Redesigning a minibinder against the UPF0213 protein YhbQ, round by round

The target is the UPF0213 protein YhbQ.

Target sequence: MTPWFLYLIRTADNKLYTGITTDVERRYQQHQSGKGAKALRGKGELTLVFSAPVGDRSLALRAEYRVKQLTKRQKERLVAEGAGFAELLSSLQTPEIKSD

Starting binder, 86 residues: EKYYYYFFLNELKNELRINAWVRDKKGKLMWFVFLYNKKTKKLRVKKAKGSKKMKKKVEKFVKENIEKFIEAYKKGKKVFYISESQ

Co-folded model of the target and the binder:
């Protein structure tokens, strides 16, 4: 079973877009052709700068939300080193804490 | 055991960076980073978060296929997926 991936795309004005997909190359090409996310249309050249497997759709959605909350500096560290992504995923898979 | 291998390639200066993510069927994720120096043609391990056995296996695979990684990167292919189902 192919997992969902989290990816980052850098725009020409040096901003980082976070997305999830089951096919990173296909989704990236859709963005490049202007057929992808509305936020990426008209943003010039798009560069795929990070991609990592996540898991099922539910986990991928939670990972996407967490990564979107990161600062630009934190996203740049993911791009440069992948730092903390495995730990981030592990934290999302922690057994549910019993609430009261 | 069945493992799923994902490689993401990028380049820093004169080095091809090979990010190898290894996922088991339970979703546990291991991560290895290799740097290939294009001038010296030497591969080194920059980061390893996973078993020593798996690090050795992935490193061997990367060494044996380094020219394929280089060629794919030149053609703009940055992501690879390999299932170990044999």

Every structure and every effect on binding described here was computed by a structure prediction model, so the outcomes are reasonable guesses, not measurements.

The first round made four swaps in the binder at once: Tyr6Leu/Phe8Trp/Leu12Met/Leu29Phe. The modelled interface deteriorated badly, and the starting design stayed the working design. In that design, Tyr6 on the first strand lay against the target's Pro3, Phe5 and Pro53, and Phe8 on the same strand covered the target's Leu48, Val49, Phe50 and Ser51. Leu12 and Leu29 made only slight contact. With the swaps in place, the model could not settle on where the binder sits, so there are no new contacts to compare. Leucine lacks tyrosine's ring and tryptophan is bulkier than phenylalanine, and either may have hurt, but the round cannot separate the four.

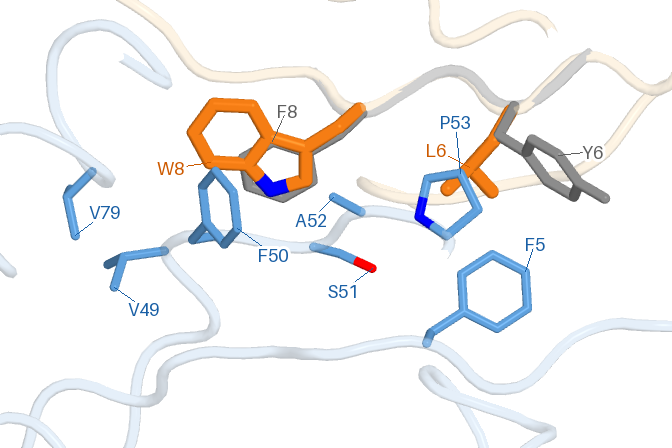
Tyr6Leu and Phe8Trp laid onto the earlier design's pose, with old side chains in gray, new ones in orange and target residues, including Phe5, Val49, Phe50 and Pro53, in blue. Here and below, any dashes link polar atoms that lie close in one sampled model; some don't hold up in repeat predictions, and the text doesn't count them.

The second round tried a single swap on the fourth strand, Lys46Arg. Predicted affinity was about the same, and the swap was not carried forward. Neither the lysine nor the arginine had a lasting contact with the target. Both side chains are positively charged, so a neutral result is unsurprising.

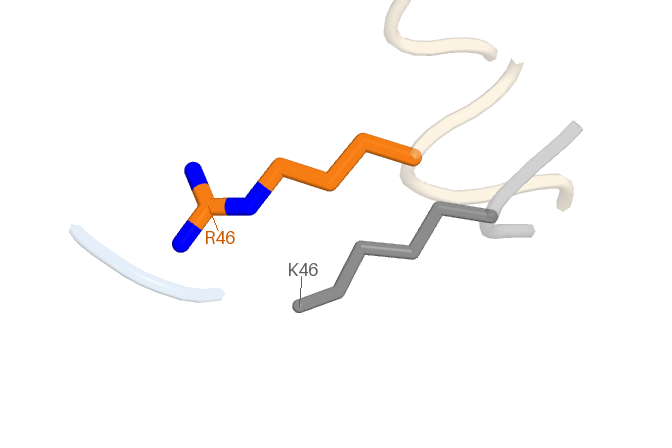
Lys46Arg on the binder's fourth strand, with no target residue close enough to be drawn.

Next came Asn10Leu, on the first strand. It came out ahead in the prediction and was kept. The asparagine had only grazed the target's Val49 and Val79, and the leucine touched the same two just as lightly. A likely reason for the gain is that a nonpolar side chain suits a place beside two valines better than a polar one. Elsewhere, the binder's Arg23 gained a hydrogen bond to the backbone of the target's Val54, and its Tyr81 came to rest on the target's Pro3.

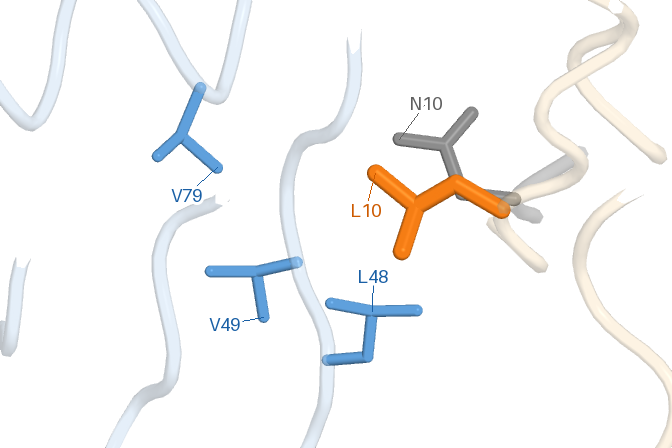
Asn10Leu beside the target's Leu48, Val49 and Val79.

The fourth round combined Tyr6Gln/Phe8Tyr/Lys78Arg/Val79Ile. Predicted affinity was far lower, and the working design did not change. Before the swaps, Tyr6 touched the target's Phe5, Ser51, Ala52 and Pro53 and hydrogen-bonded to Ser51. Phe8 filled its usual place against Leu48 to Ser51, Lys78 lightly touched Glu25 and Leu48, and the binder's Val79 lay on Glu25. Afterwards the model gave no trustworthy placement. Glutamine has no aromatic ring, and tyrosine adds a polar hydroxyl to phenylalanine's ring; these are plausible causes, but four swaps changed together.

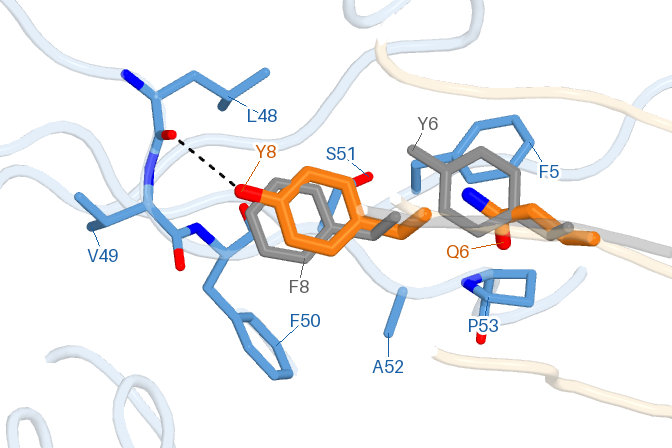
Tyr6Gln and Phe8Tyr near the target's Phe5, Leu48, Val49, Phe50, Ser51, Ala52 and Pro53.

A round with one swap, Phe8Ala, followed. The modelled interface deteriorated sharply, and the phenylalanine stayed. Its ring had been lying against the target's Leu48, Val49, Phe50 and Ser51, and without it the predicted placement of the binder was lost. Since nothing else changed, the effect belongs to this position. Alanine is probably too small to replace the nonpolar contact the ring provided.

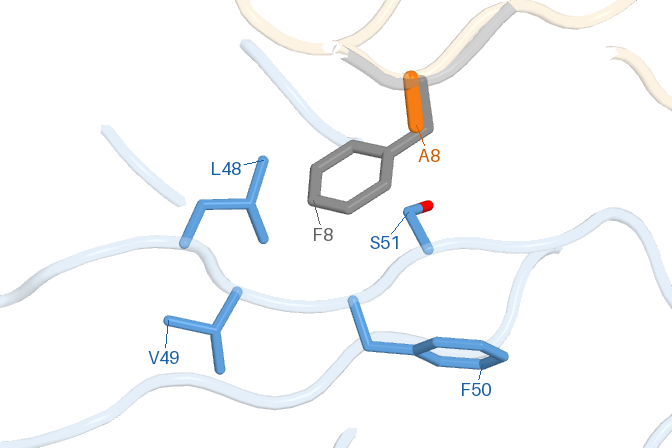
Phe8Ala laid onto the earlier design's pose, near the target's Leu48, Val49, Phe50 and Ser51.

Val79Tyr was then tested alone, on the binder's fifth strand. It came out far behind in the prediction and was dropped. The valine had rested on the target's Glu25; with tyrosine, the model found no dependable arrangement. The likeliest explanation is size, as tyrosine is much larger than valine, though without a reliable model this cannot be checked.

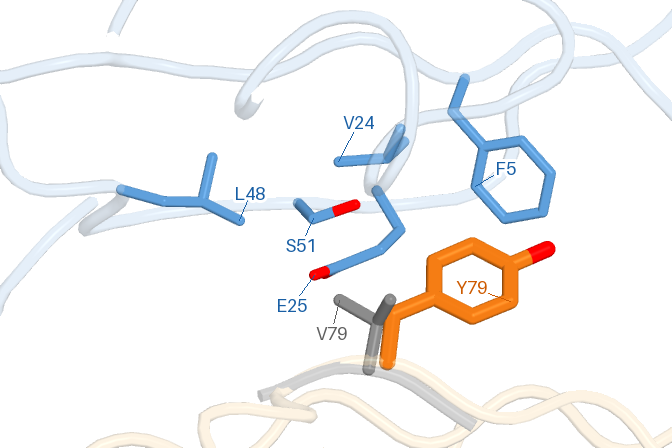
Val79Tyr near the target's Phe5, Val24, Glu25, Leu48 and Ser51.

The seventh round paired Arg23Met with Trp31His, on the second and third strands. The modelled interface improved, and both swaps joined the working design. Arg23 had been hydrogen-bonding to the backbone of the target's Val54; Met23 instead lay against Pro53 and Val54. Trp31 had covered the target's Glu81 and Gly82, whereas His31 only brushed them. The binder's Leu29, itself unaltered, now made firm contact with the target's Pro53 and Leu89. Methionine's nonpolar chain seems a reasonable match for proline and valine, but the two swaps share the credit.

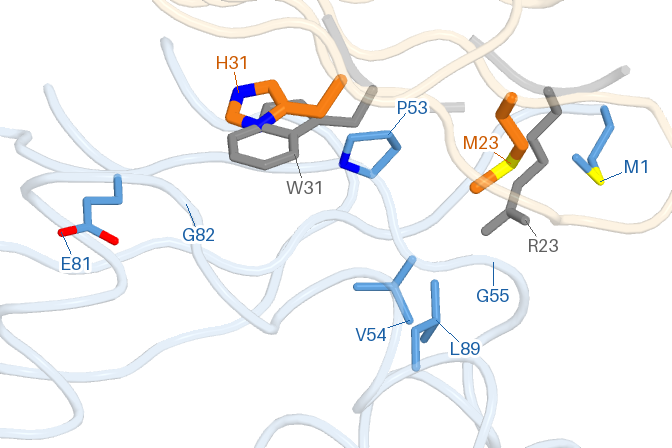
Arg23Met and Trp31His, with the target's Pro53, Val54, Glu81, Gly82 and Leu89 among the residues drawn.

Tyr6Asp was the next swap, made alone. Predicted affinity was lower, and Tyr6 remained. The aspartate still reached the target's Phe5 and Pro53 and still hydrogen-bonded to Ser51, but the tyrosine's packing against Ser51 and Ala52 was gone. The surroundings shifted too: the binder's Tyr81 gained contact with the target's Val24, including a hydrogen bond to its backbone, while the binder's Val79 left Glu25. A small, charged side chain is probably a poor stand-in for an aromatic ring beside phenylalanine and proline.

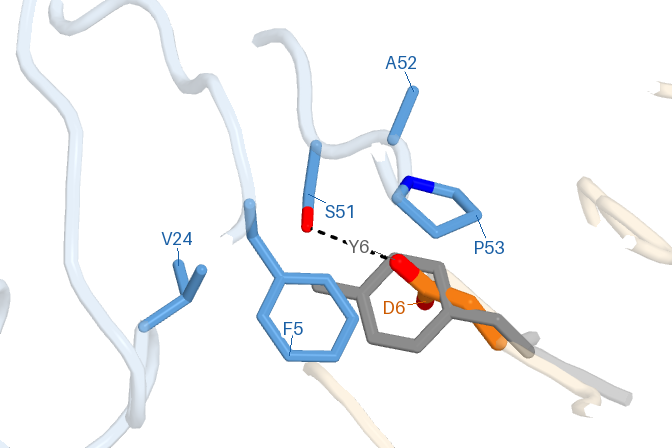
Tyr6Asp near the target's Phe5, Val24, Ser51, Ala52 and Pro53.

The ninth round made Lys77Arg/Val79Arg. The pair came out far behind in the prediction, and neither swap was kept. On local contacts alone this is surprising. Arg79 touched the target's Val24, Glu25 and Leu48 and formed a salt bridge with Glu25, more than the valine had managed. But Lys77 had rested on Glu25 and Arg77 touched nothing steadily, Leu29 lost the target's Pro53 and Leu89, and the backbone of Lys78 lost its hydrogen bond to Glu25. Perhaps the bulky arginine gained its charge pairing at the expense of contacts elsewhere.

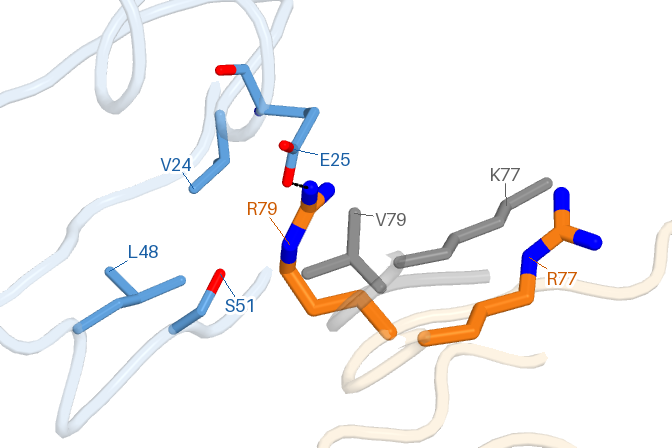
Lys77Arg and Val79Arg near the target's Val24, Glu25, Leu48 and Ser51.

Tyr4Leu, near the start of the first strand, was a single swap. It came out ahead in the prediction and became part of the working design. The tyrosine had barely met the target's Met1, while the leucine lay against Pro3 and Pro53. The gain fits a compact nonpolar side chain meeting two nonpolar prolines.

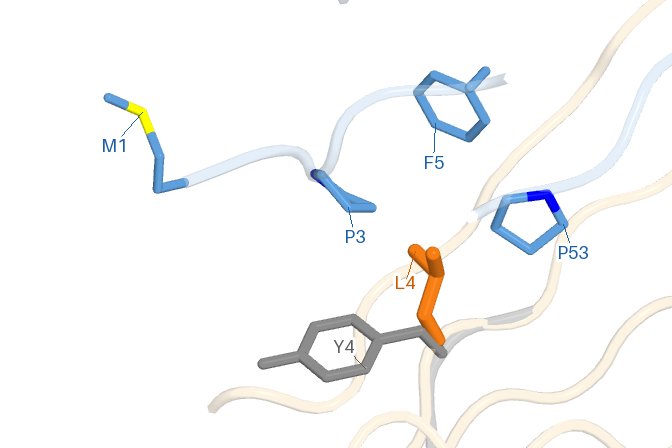
Tyr4Leu near the target's Met1, Pro3, Phe5 and Pro53.

The eleventh round changed four positions: Leu4Asn/Val33Leu/Lys46Arg/Val79Asn. The modelled interface improved again, and all four swaps were carried forward. Asn4 gave up the leucine's contact with Pro3 and Pro53. Leu33, on the third strand, lay firmly on the target's Glu81, which Val33 had only grazed, and Arg46 formed a salt bridge with that same glutamate. Asn79 kept the backbone hydrogen bond to Glu25 and added side-chain hydrogen bonds to Glu25 and Ser51, though it lost contact with Val24. Nearby, Tyr6 regained Pro3 but lost Ser51 and Ala52, Leu10 settled on Val49, and Lys47 reached Glu81. Asparagine's polar side chain suits a glutamate and a serine, but no one swap can claim the gain.

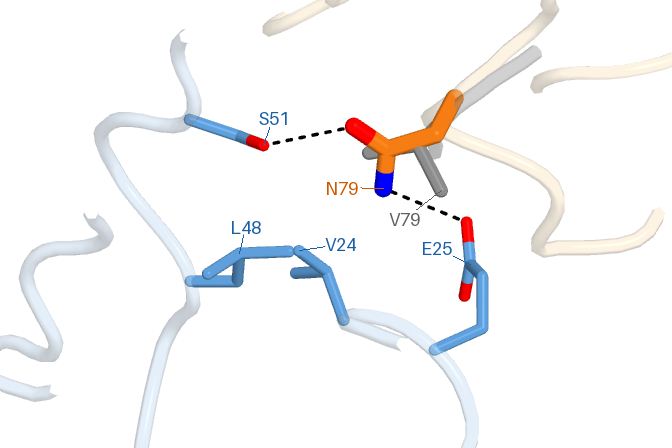
Val79Asn near the target's Val24, Glu25, Leu48 and Ser51.

Another set of four followed: Arg17Leu/Gly76Asp/Lys77Pro/Tyr81His. Predicted affinity was lower, and the working design stood. Arg17, on the second strand, had hydrogen-bonded to the backbone of the target's Ala80 and packed against that residue; Leu17 only skimmed Val79 and Ala80. Asp76 brought a negative charge close to the negatively charged Glu25, an expected mismatch. Pro77 lost a faint contact with Glu25, and His81 lost the tyrosine's contact with Phe5. The salt bridge from Arg46 to Glu81 also vanished. Several losses coincide, so none can be singled out.

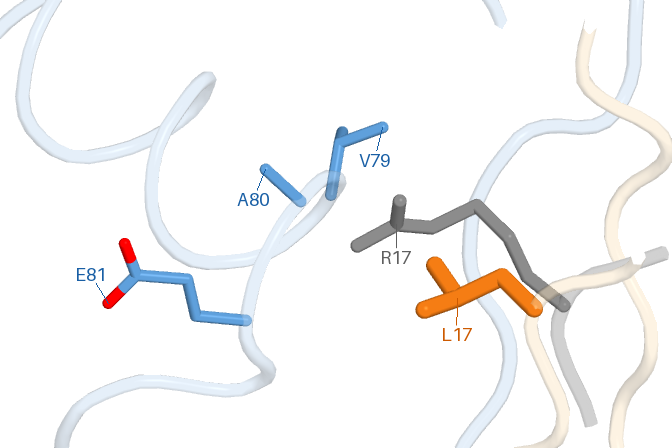
Arg17Leu near the target's Val79, Ala80 and Glu81.

The thirteenth round combined Phe8Trp/Leu10Tyr/Arg17His/Lys77Tyr. It came out far behind in the prediction, and nothing was kept. Locally, little seems wrong: Trp8 touched the same four target residues as Phe8, Tyr10 added Val79 to Val49, and His17 kept the hydrogen bond to the backbone of Ala80. The losses lay mostly elsewhere, as Asn79 gave up its hydrogen bonds to Glu25 and Tyr81 left Phe5. Larger rings at positions 8 and 10 may have disturbed the fit, but the contacts do not fully explain so large a drop.

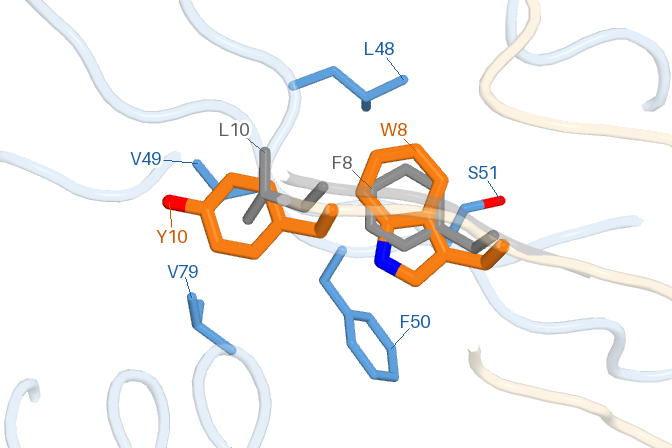
Phe8Trp and Leu10Tyr near the target's Leu48, Val49, Phe50, Ser51 and Val79.

Arg17Val/Trp21His came next, both on the second strand. The modelled interface deteriorated, and both swaps were set aside. Val17 had no steady contact where Arg17 had held Ala80. Trp21 had spread over the target's Phe50, Ala52, Pro53, Gly82 and Phe85 and hydrogen-bonded to the backbone of Ser51; His21 kept only Ala52 and Pro53. The smaller ring probably covers less of this nonpolar patch, although the loss at position 17 may matter as well.

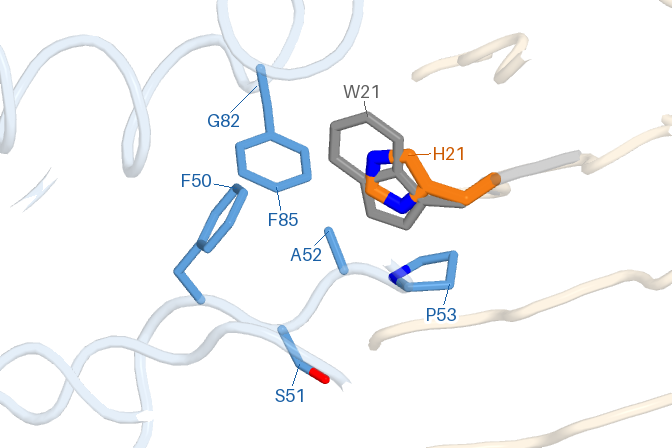
Trp21His near the target's Phe50, Ser51, Ala52, Pro53, Gly82 and Phe85.

Tyr73Phe altered one residue in the binder's helix. Predicted affinity was essentially unchanged, and the swap was not adopted. Neither side chain met the target, so removing a hydroxyl there would be expected to matter little.

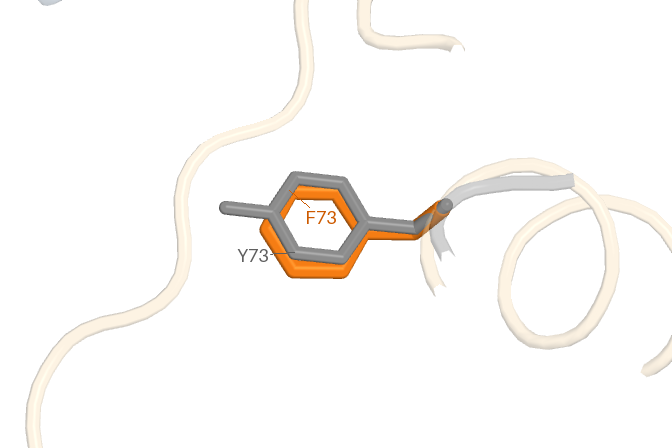
Tyr73Phe in the binder's helix, with no target residue close enough to be drawn.

The sixteenth round joined Phe8Lys with Gly27Ala. Predicted affinity fell steeply, and the working design was untouched. Phe8 had kept its contacts with Leu48 to Ser51, and the backbone of Gly27 had hydrogen-bonded to the target's Gln93. With both swaps, the model offered no reliable placement. A charged lysine is a poor match for the largely nonpolar surface under Phe8, though the share due to Gly27Ala is unknown.

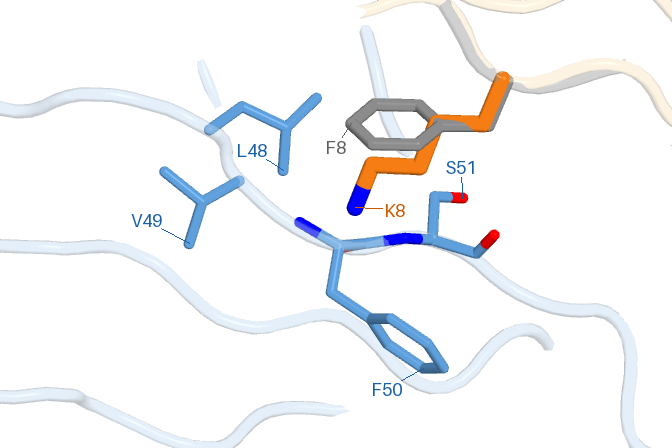
Phe8Lys laid onto the earlier design's pose, near the target's Leu48, Val49, Phe50 and Ser51.

Arg17Lys was tried alone. It came out level in the prediction, and the arginine was retained. Lys17 hydrogen-bonded to the backbone of the target's Val79 and Ala80, while the arginine's packing on Ala80 disappeared. Both side chains are long and positively charged, which probably explains why one can stand in for the other.

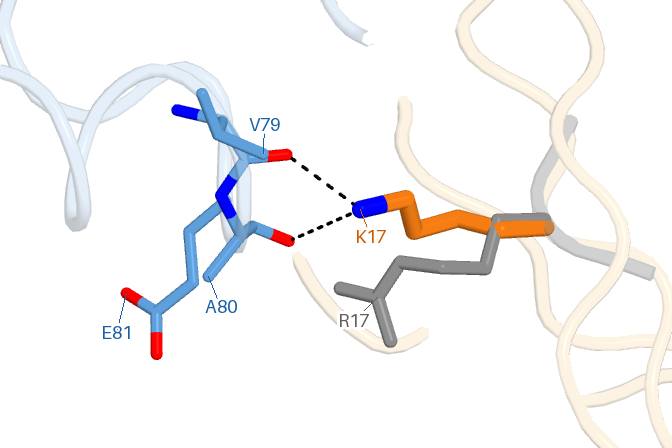
Arg17Lys near the target's Val79, Ala80 and Glu81.

The best design overall was therefore the one formed in the eleventh round, with a predicted affinity far higher than that of the starting binder. It differs from the start by Tyr4Asn/Asn10Leu/Arg23Met/Trp31His/Val33Leu/Lys46Arg/Val79Asn.

Best design: EKYNYYFFLLELKNELRINAWVMDKKGKLMHFLFLYNKKTKKLRVRKAKGSKKMKKKVEKFVKENIEKFIEAYKKGKKNFYISESQ

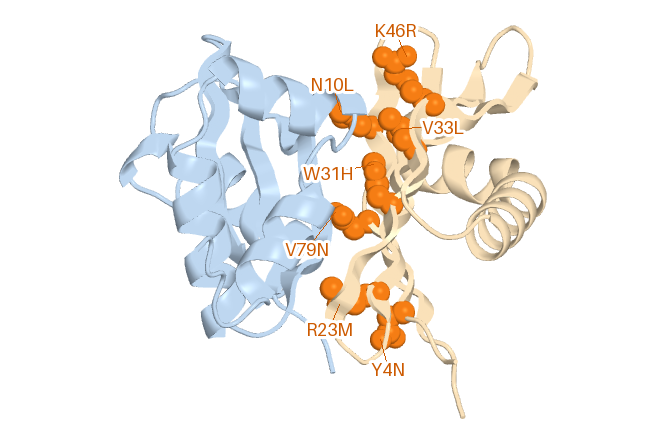
The whole complex, with the target in pale blue, the binder in pale orange and the side chains that differ from the start as orange spheres.

The predictions favor a binder that presents a nonpolar, partly aromatic face to the target's Phe5 and its stretch from Leu48 to Pro53. Phe8 is the clearest requirement: alanine alone was very damaging, and tryptophan, tyrosine and lysine each appeared only in combinations that fared just as badly. Tyr6 also looks important, since aspartate alone weakened the prediction. Trp21 covers a broad patch, but its replacement was tested only alongside another swap. Leucine at position 10 helped by itself, and methionine at 23 belonged to a successful pair.

Around this core, polar and charged groups have their own places. Position 17 favors a long, positively charged side chain that can reach the backbone near the target's Ala80; arginine and lysine were equivalent, while leucine, valine and histidine appeared only in losing combinations. Arg46 and Lys47 can pair with Glu81, and Lys49 with Glu87. At position 79, facing Glu25, asparagine was part of a winning set, whereas tyrosine alone was harmful and arginine failed in a pair despite its salt bridge, so bulk there is best avoided. So, probably, is negative charge near Glu25. Position 4 is more forgiving: leucine helped alone, and asparagine later sat in a better combination. A new contact is not enough if it costs others across the interface.